User: The target is a bacterial CSD domain-containing protein.

Target sequence: MQGKVKMFNQEKGYGFITLEDGRDVFFHYSQLMMEGFKTIDADAKVEFELVETERGLQAHNIVKL

Starting minibinder sequence: PPVEEMSRAEQYDHLGSIGADLWDLLDEAGKPEFDKLMYIIRQIIMAAVYQNVRKIKELVEELRRKGSKYPVVMEHVKKFEKVLKALQ

Here is the predicted structure of the unmutated complex.
């Protein structure tokens, strides 16, 4: 699934991805698929797995496009 | 700095930070009973990103009702309420 990063709070380690249908999907920094320091800029295009949990929809295995 | 000295944008960011701190504490505890509370917390964080103070107030009240027996939750509810008072 694809979307665009709405925001990423580097200090607290969370962000949101906006889908084409307008929904915002939460992600934890641990789901950013990069080595070393995990960070991503707002408006970056990403591919990810959408996961439904008891805590809500989450983005997993996020790869920058 | 004191909440009253923050800009409006900083106050909304602070609401997000309070939510993230509580989320981390409940996540570390790892109890399934916290899943519903954590769902509410992420909605608070999202409402703060959109600066929707009415929605934040509703969600903080829901968090208070559903989390009232957990001291750590109530400590953070008080922090949310302090920022919300400053936003009025």
């Amino acid at each position: 699934m694809q979307g665009k990063v709405k925001m990423f709070n580097q200090e607290k380690g969370y962000g949101f991805i906006t889908l084409e249908d307008g929904r915002d999907v939460f992600f934890h920094y641990s789901q950013l698929m990069m080595e070393g320091f995990k960070t991503i800029d707002a408006d970056a295009k990403v591919e990810f797995e959408l996961v439904e949990t008891e805590r809500g929809l989450q983005a997993h295995n996020i790869v920058k496009l | 700095p004191p909440v009253e000295e923050m800009s409006r944008a900083e106050q909304y960011d602070h609401l997000g930070s309070i939510g993230a701190d509580l989320w981390d504490l409940l996540d570390e505890a790892g109890k399934p009973e916290f899943d519903k509370l954590m769902y509410i917390i992420r909605q608070i964080i999202m409402a703060a990103v959109y600066q929707n103070v009415r929605k934040i107030k509703e969600l903080v009240e829901e968090l208070r009702r559903k989390g009232s027996k957990y001291p750590v939750v109530m400590e953070h509810v008080k922090k949310f309420e302090k920022v919300l008072k400053a936003l009025q």

Reply: Every structure and every effect on binding described here is computed, not measured.

User: The first step is D35S. In the binder's second helix, D35 lies against target E54 and R55, forming a salt bridge with R55. Is the effect on affinity positive, negative, or null?

Reply: Negative, by prediction, so the starting design remains the running best. The mutant has no reliable modelled placement to read contacts from, but losing the salt bridge is a plausible cause.

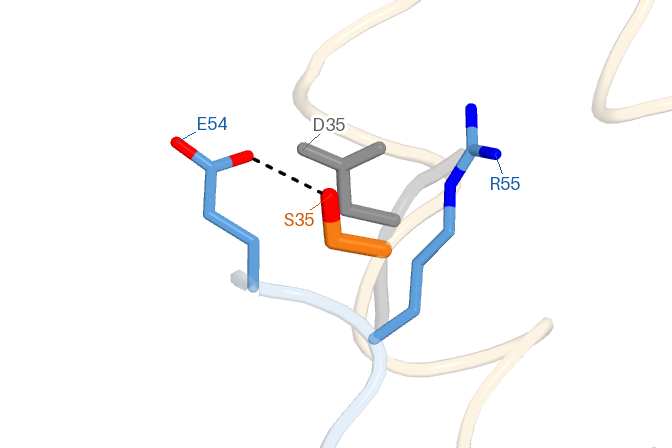
Binder mutation D35S, with the old side chain in gray, the new one in orange, and target E54 and R55 in blue. Here and below, any dashes link polar atoms that lie close in one sampled model; some don't hold up in repeat predictions, and the text doesn't count them.

User: Binder M38, on the same helix, rests against target R55. In what direction, if any, would M38Q move binding?

Reply: Downward, in the prediction, so methionine stays. The bound arrangement is too uncertain to describe. A polar amide may be a poorer partner for the hydrocarbon stretch of that arginine.

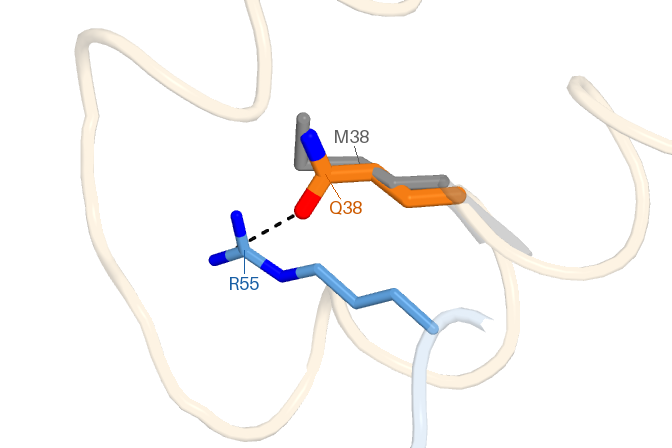
M38Q beside target R55.

User: Binder R42 touches target F26 and R55 and hydrogen bonds to the backbone of target R55 and L57. Would R42I make the binder better?

Reply: Probably, yes. The predicted gain is large, and this becomes the running best. I42 sits against target F16 and F26, while binder W23 gains contact with F26. A compact hydrophobic side chain likely suits these aromatic strand residues better than a long, charged one, despite the lost hydrogen bonds.

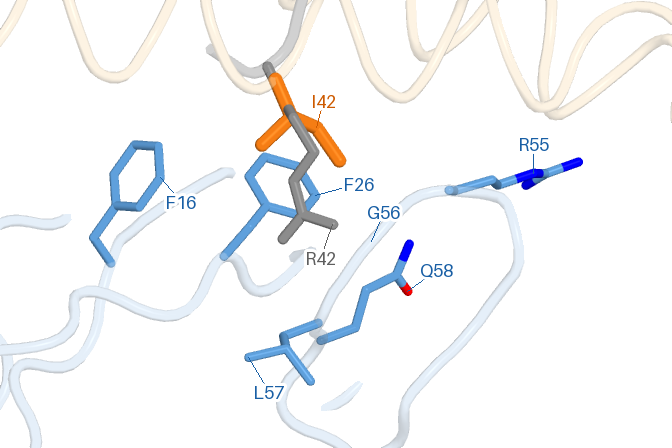
R42I with target F16, F26, R55, G56, L57 and Q58.

User: Binder M46 contacts target F16 and D24. Quick sanity check on M46K: gain, loss, or wash?

Reply: A predicted gain, and it is carried forward. K46 touches the same residues, so the contacts alone don't explain it. A positive charge near target D24 might help, though no salt bridge appears.

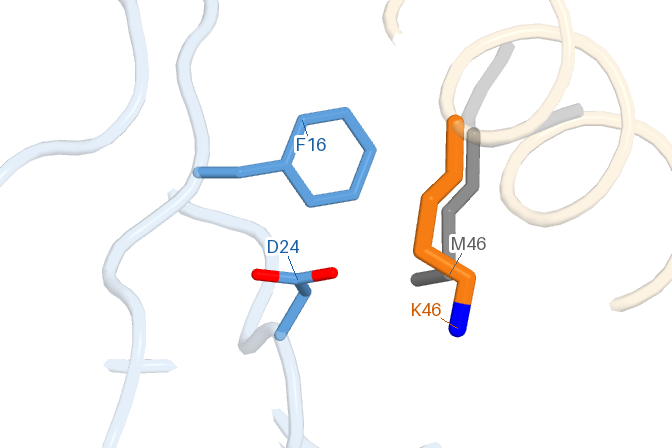
M46K beside target F16 and D24.

User: Binder D35 still touches target E54 and pairs with target R55. Does D35L disrupt association?

Reply: Yes, predicted association is severely disrupted, and aspartate stays. Leucine remains against both target residues but cannot form the salt bridge. That suggests this position needs the negative charge, and that filling the space is not enough.

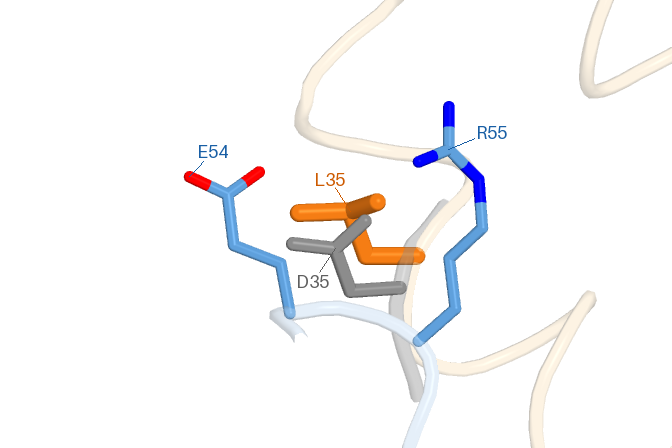
D35L beside target E54 and R55.

User: The next step is Y39T. Binder Y39 lies against R55 and G56 in a target loop. Is the effect on affinity positive, negative, or null?

Reply: Negative, as modelled, so it is dropped. T39 hydrogen bonds to the backbone of target R55 but loses the ring's packing, and binder D35 now sits near the like-charged target E54. The new bond apparently cannot make up for those changes.

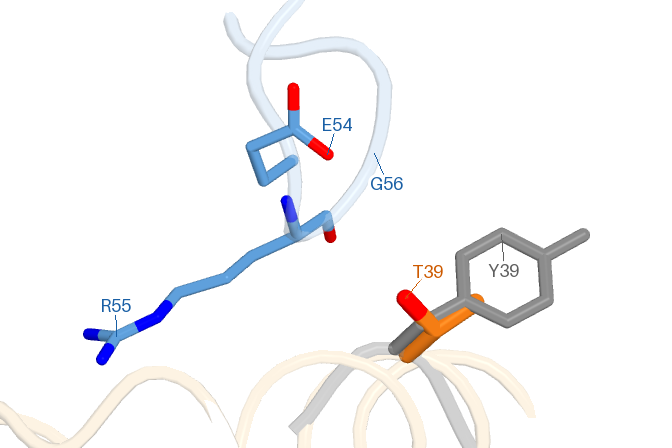
Y39T with target E54, R55 and G56.

User: Y39F replaces that same tyrosine against target R55 and G56. Which way, if any, would it move binding?

Reply: Neither way: predicted binding stays about level, and the running best keeps tyrosine. F39 preserves both contacts, which suggests that the ring does the work and the hydroxyl adds little.

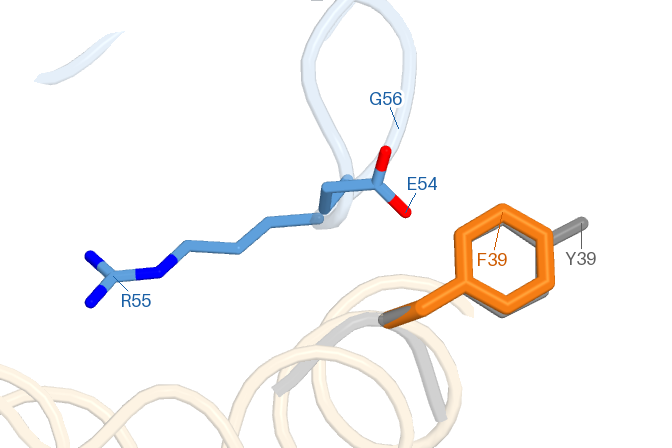
Y39F with target E54, R55 and G56.

User: Binder Y50 touches target K6 and D24 and hydrogen bonds to D24. Would Y50K make the binder better?

Reply: Probably not; the prediction looks worse, so Y50 stays. K50 only grazes target D24. Binder W23 and D24 gain contacts with target H28, and binder K46 hydrogen bonds to the target D24 backbone, but binder A20 leaves target K12 and binder I42 leaves target F16. Losing the tyrosine seems to unsettle the wider interface.

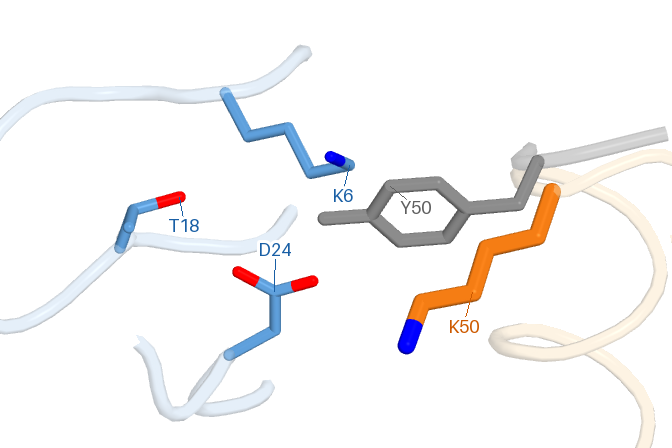
Y50K with target K6, T18 and D24.

User: Back to binder M38, which leans on target R55. Is M38I a gain, a loss, or a wash?

Reply: A computed gain, and it joins the running best. I38 still meets target R55, while binder W23 reaches target H28 and binder D35 moves near the like-charged target E54. A stiffer hydrophobic side chain may fit the arginine's stem better, which would also agree with polar glutamine faring poorly.

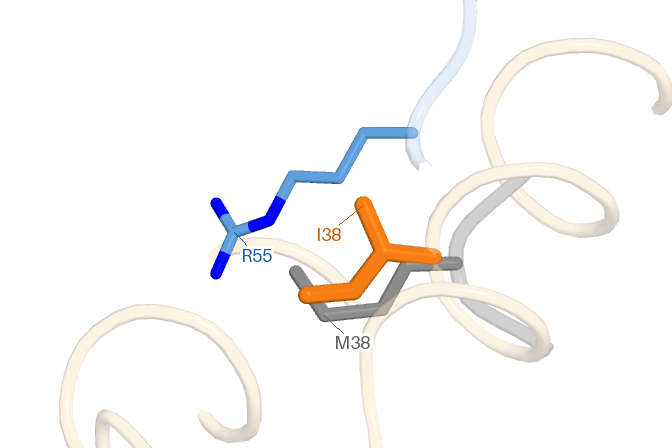
M38I beside target R55.

User: With I38 in place, binder Y39 still covers target R55 and G56. Does Y39L disrupt association?

Reply: Yes, modelled association weakens, and the mutation is set aside. L39 keeps contact with target R55 but not G56. Binder D35 is no longer close to target E54, yet that relief apparently does not offset losing the flat ring.

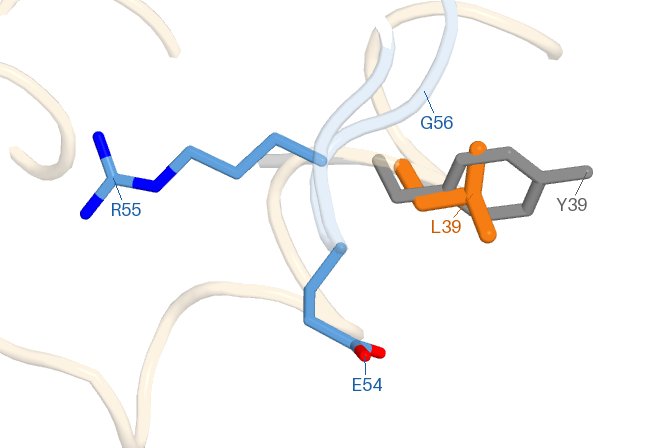
Y39L with target E54, R55 and G56.

User: Y39I swaps the ring over target R55 and G56 for isoleucine. Is the effect on affinity positive, negative, or null?

Reply: Negative in the prediction, so Y39 remains. I39 also touches only target R55, although binder K31 gains a backbone hydrogen bond to that residue. Among the side chains tried here, only the aromatic ones reach target G56, which likely explains their advantage.

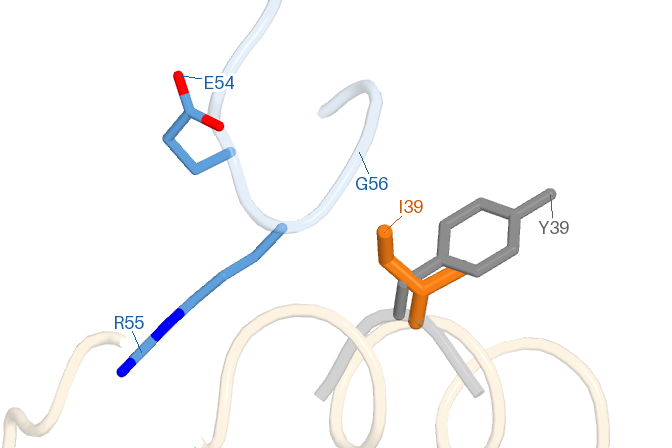
Y39I with target E54, R55 and G56.

User: Binder I45 sits against target Y14 and F16. In what direction, if any, would I45S move binding?

Reply: Upward, as computed, giving a new running best. S45 still touches both rings. Binder W23 trades target H28 for Y14, binder D27 settles against target R55, and binder D35 is no longer close to target E54. The smaller side chain may let the neighbouring residues seat more comfortably.

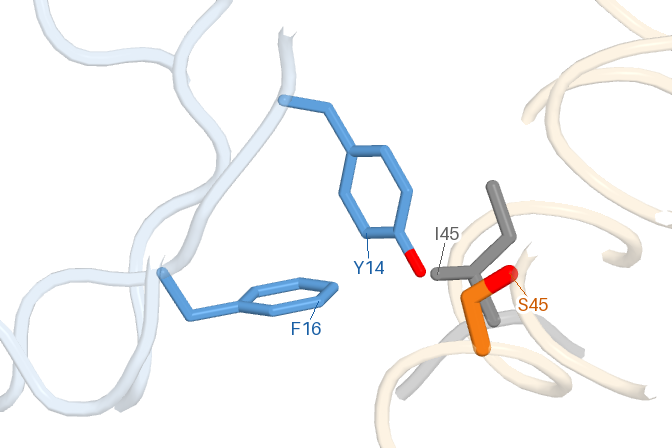
I45S beside target Y14 and F16.

User: W23, in the binder's first helix, now touches target Y14 and F26. Would W23L make the binder better?

Reply: Probably not; predicted binding looks about unchanged, and W23 is retained. L23 touches only target F26. Binder D27 loses its packing against target R55, as does binder S45 against target Y14. These contacts seem to matter little, with a smaller hydrophobic residue sufficing.

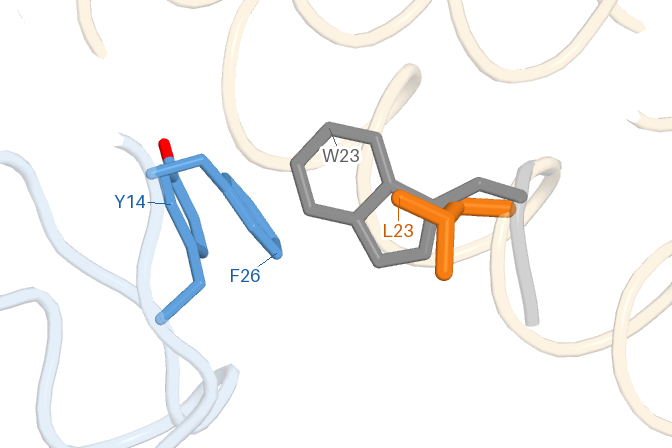
W23L beside target Y14 and F26.

User: Binder S45 contacts target Y14 and F16. Quick check on S45W: gain, loss, or wash?

Reply: A predicted loss, so serine stays. W45 touches both rings and adds target F26, but the binder's first helix gives ground: S17 leaves target K12, A20 leaves target Y14, and D21 loses its salt bridge to target K12. Bulk here probably props that helix away, consistent with serine also outperforming isoleucine.

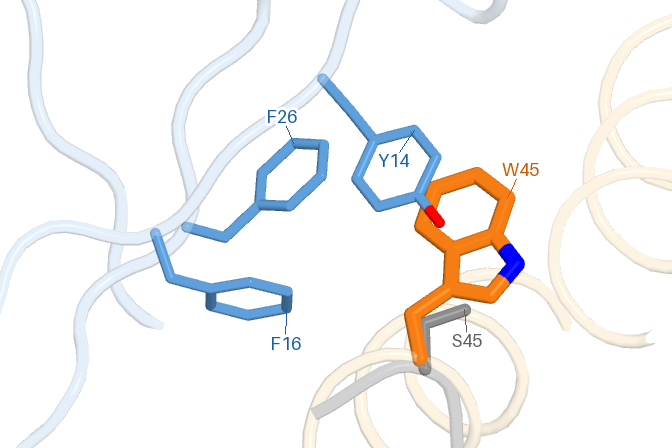
S45W with target Y14, F16 and F26.

User: The next step is I42S, where the binder's isoleucine meets target F16 and F26. Does it disrupt association?

Reply: Yes, the predicted loss is large, and I42 stays. No trustworthy bound structure emerges, so the new contacts are unknown. With both arginine and serine faring far worse than isoleucine, this position probably needs hydrophobic contact with the two phenylalanines.

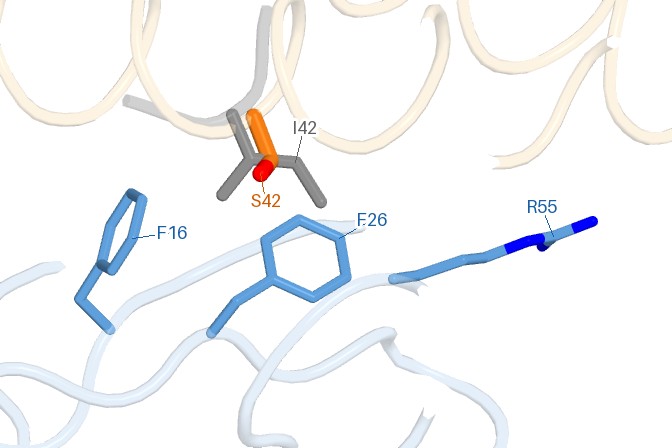
I42S with target F16, F26 and R55.

User: Binder K46 touches target F16 and D24. Is the effect of reverting it, K46M, positive, negative, or null?

Reply: Roughly null for predicted affinity, so the running best keeps lysine. M46 touches the same residues, while binder S45 loses contact with target Y14. Lysine's earlier advantage does not show in this background, and the contacts don't reveal why.

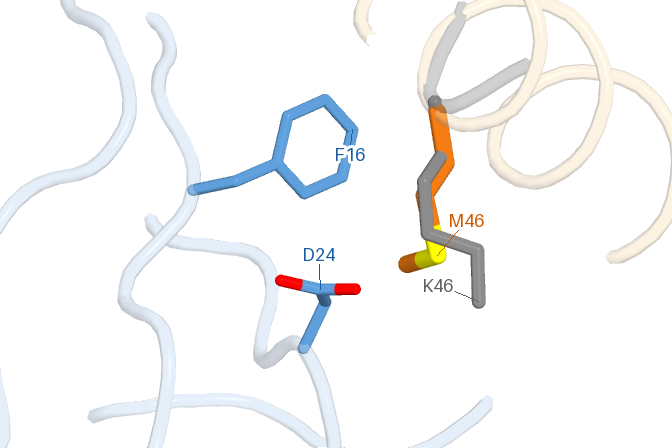
K46M beside target F16 and D24.

User: Binder S17 rests against target K12. Which way, if any, would S17D move binding?

Reply: Predicted binding stays about where it is, and S17 is kept. D17 still touches target K12 and adds a hydrogen bond to target N9. That bond may only repay the cost of taking water away from the carboxylate.

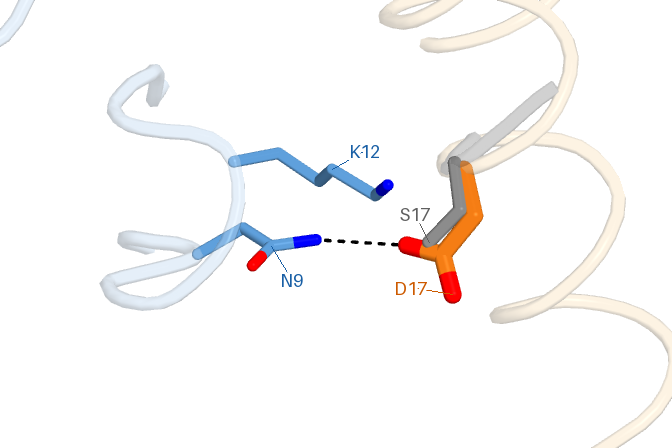
S17D beside target N9 and K12.

User: Binder Y50 still lies against target K6 and hydrogen bonds to target D24. With M38I+I45S now present, would Y50K make the binder better?

Reply: Probably not; it again looks worse in the prediction and is dropped. This time K50 forms a salt bridge with target D24, but the tyrosine's packing is gone and binder S45 loses target Y14. A charge pair apparently cannot replace the ring.

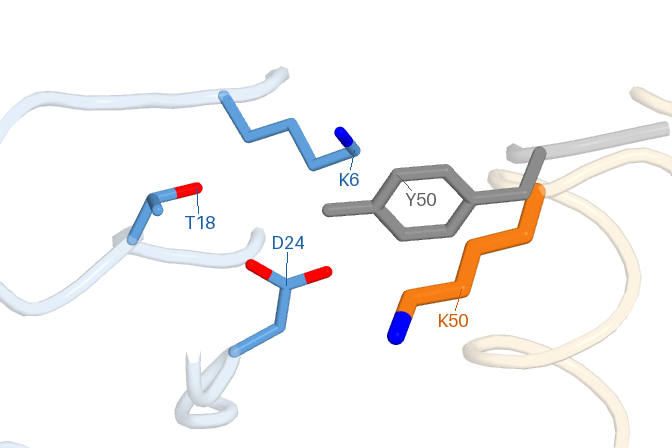
Y50K with target K6, T18 and D24.

User: Which design ranks highest overall?

Reply: The one carrying M38I+R42I+I45S+M46K. It is predicted to bind far better than the start, with a confidently modelled interface.

Its sequence: PPVEEMSRAEQYDHLGSIGADLWDLLDEAGKPEFDKLIYIIIQISKAAVYQNVRKIKELVEELRRKGSKYPVVMEHVKKFEKVLKALQ

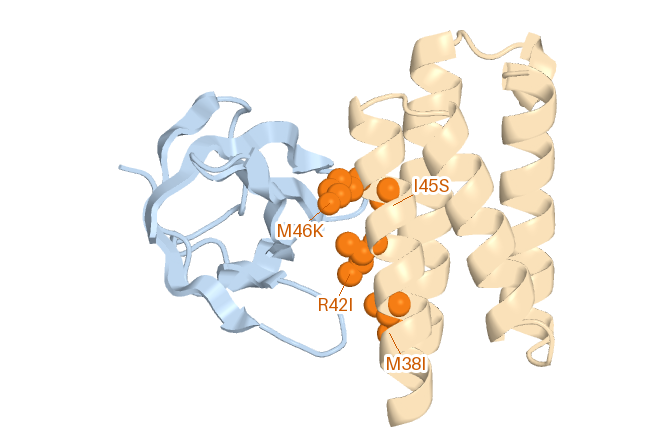
The whole final complex, with the target in pale blue, the binder in pale orange, and the side chains of M38I+R42I+I45S+M46K as orange spheres.

User: What does this target want from a binder?

Reply: The predictions favor a binder that covers the target's aromatic patch of Y14, F16 and F26 and holds the loop around target R55, mainly through its second helix.

Over the patch, they favor hydrophobic isoleucine at binder position 42, the source of the largest gain, and a small residue such as serine at 45. At the loop, they favor aspartate at binder position 35 for the salt bridge, hydrophobic isoleucine at 38, and tyrosine or phenylalanine at 39. Tyrosine at binder position 50 suits target K6 and D24. Other binder positions look more tolerant: 17 accepts serine or aspartate, 23 tryptophan or leucine, and 46 lysine or methionine in the final background.

On the binder, the predictions argue against arginine or serine at 42, removing the charge at 35, glutamine at 38, non-aromatic residues at 39 and lysine at 50. They also disfavor tryptophan at 45, where extra local contact comes at the expense of the first helix's hold on target K12 and Y14.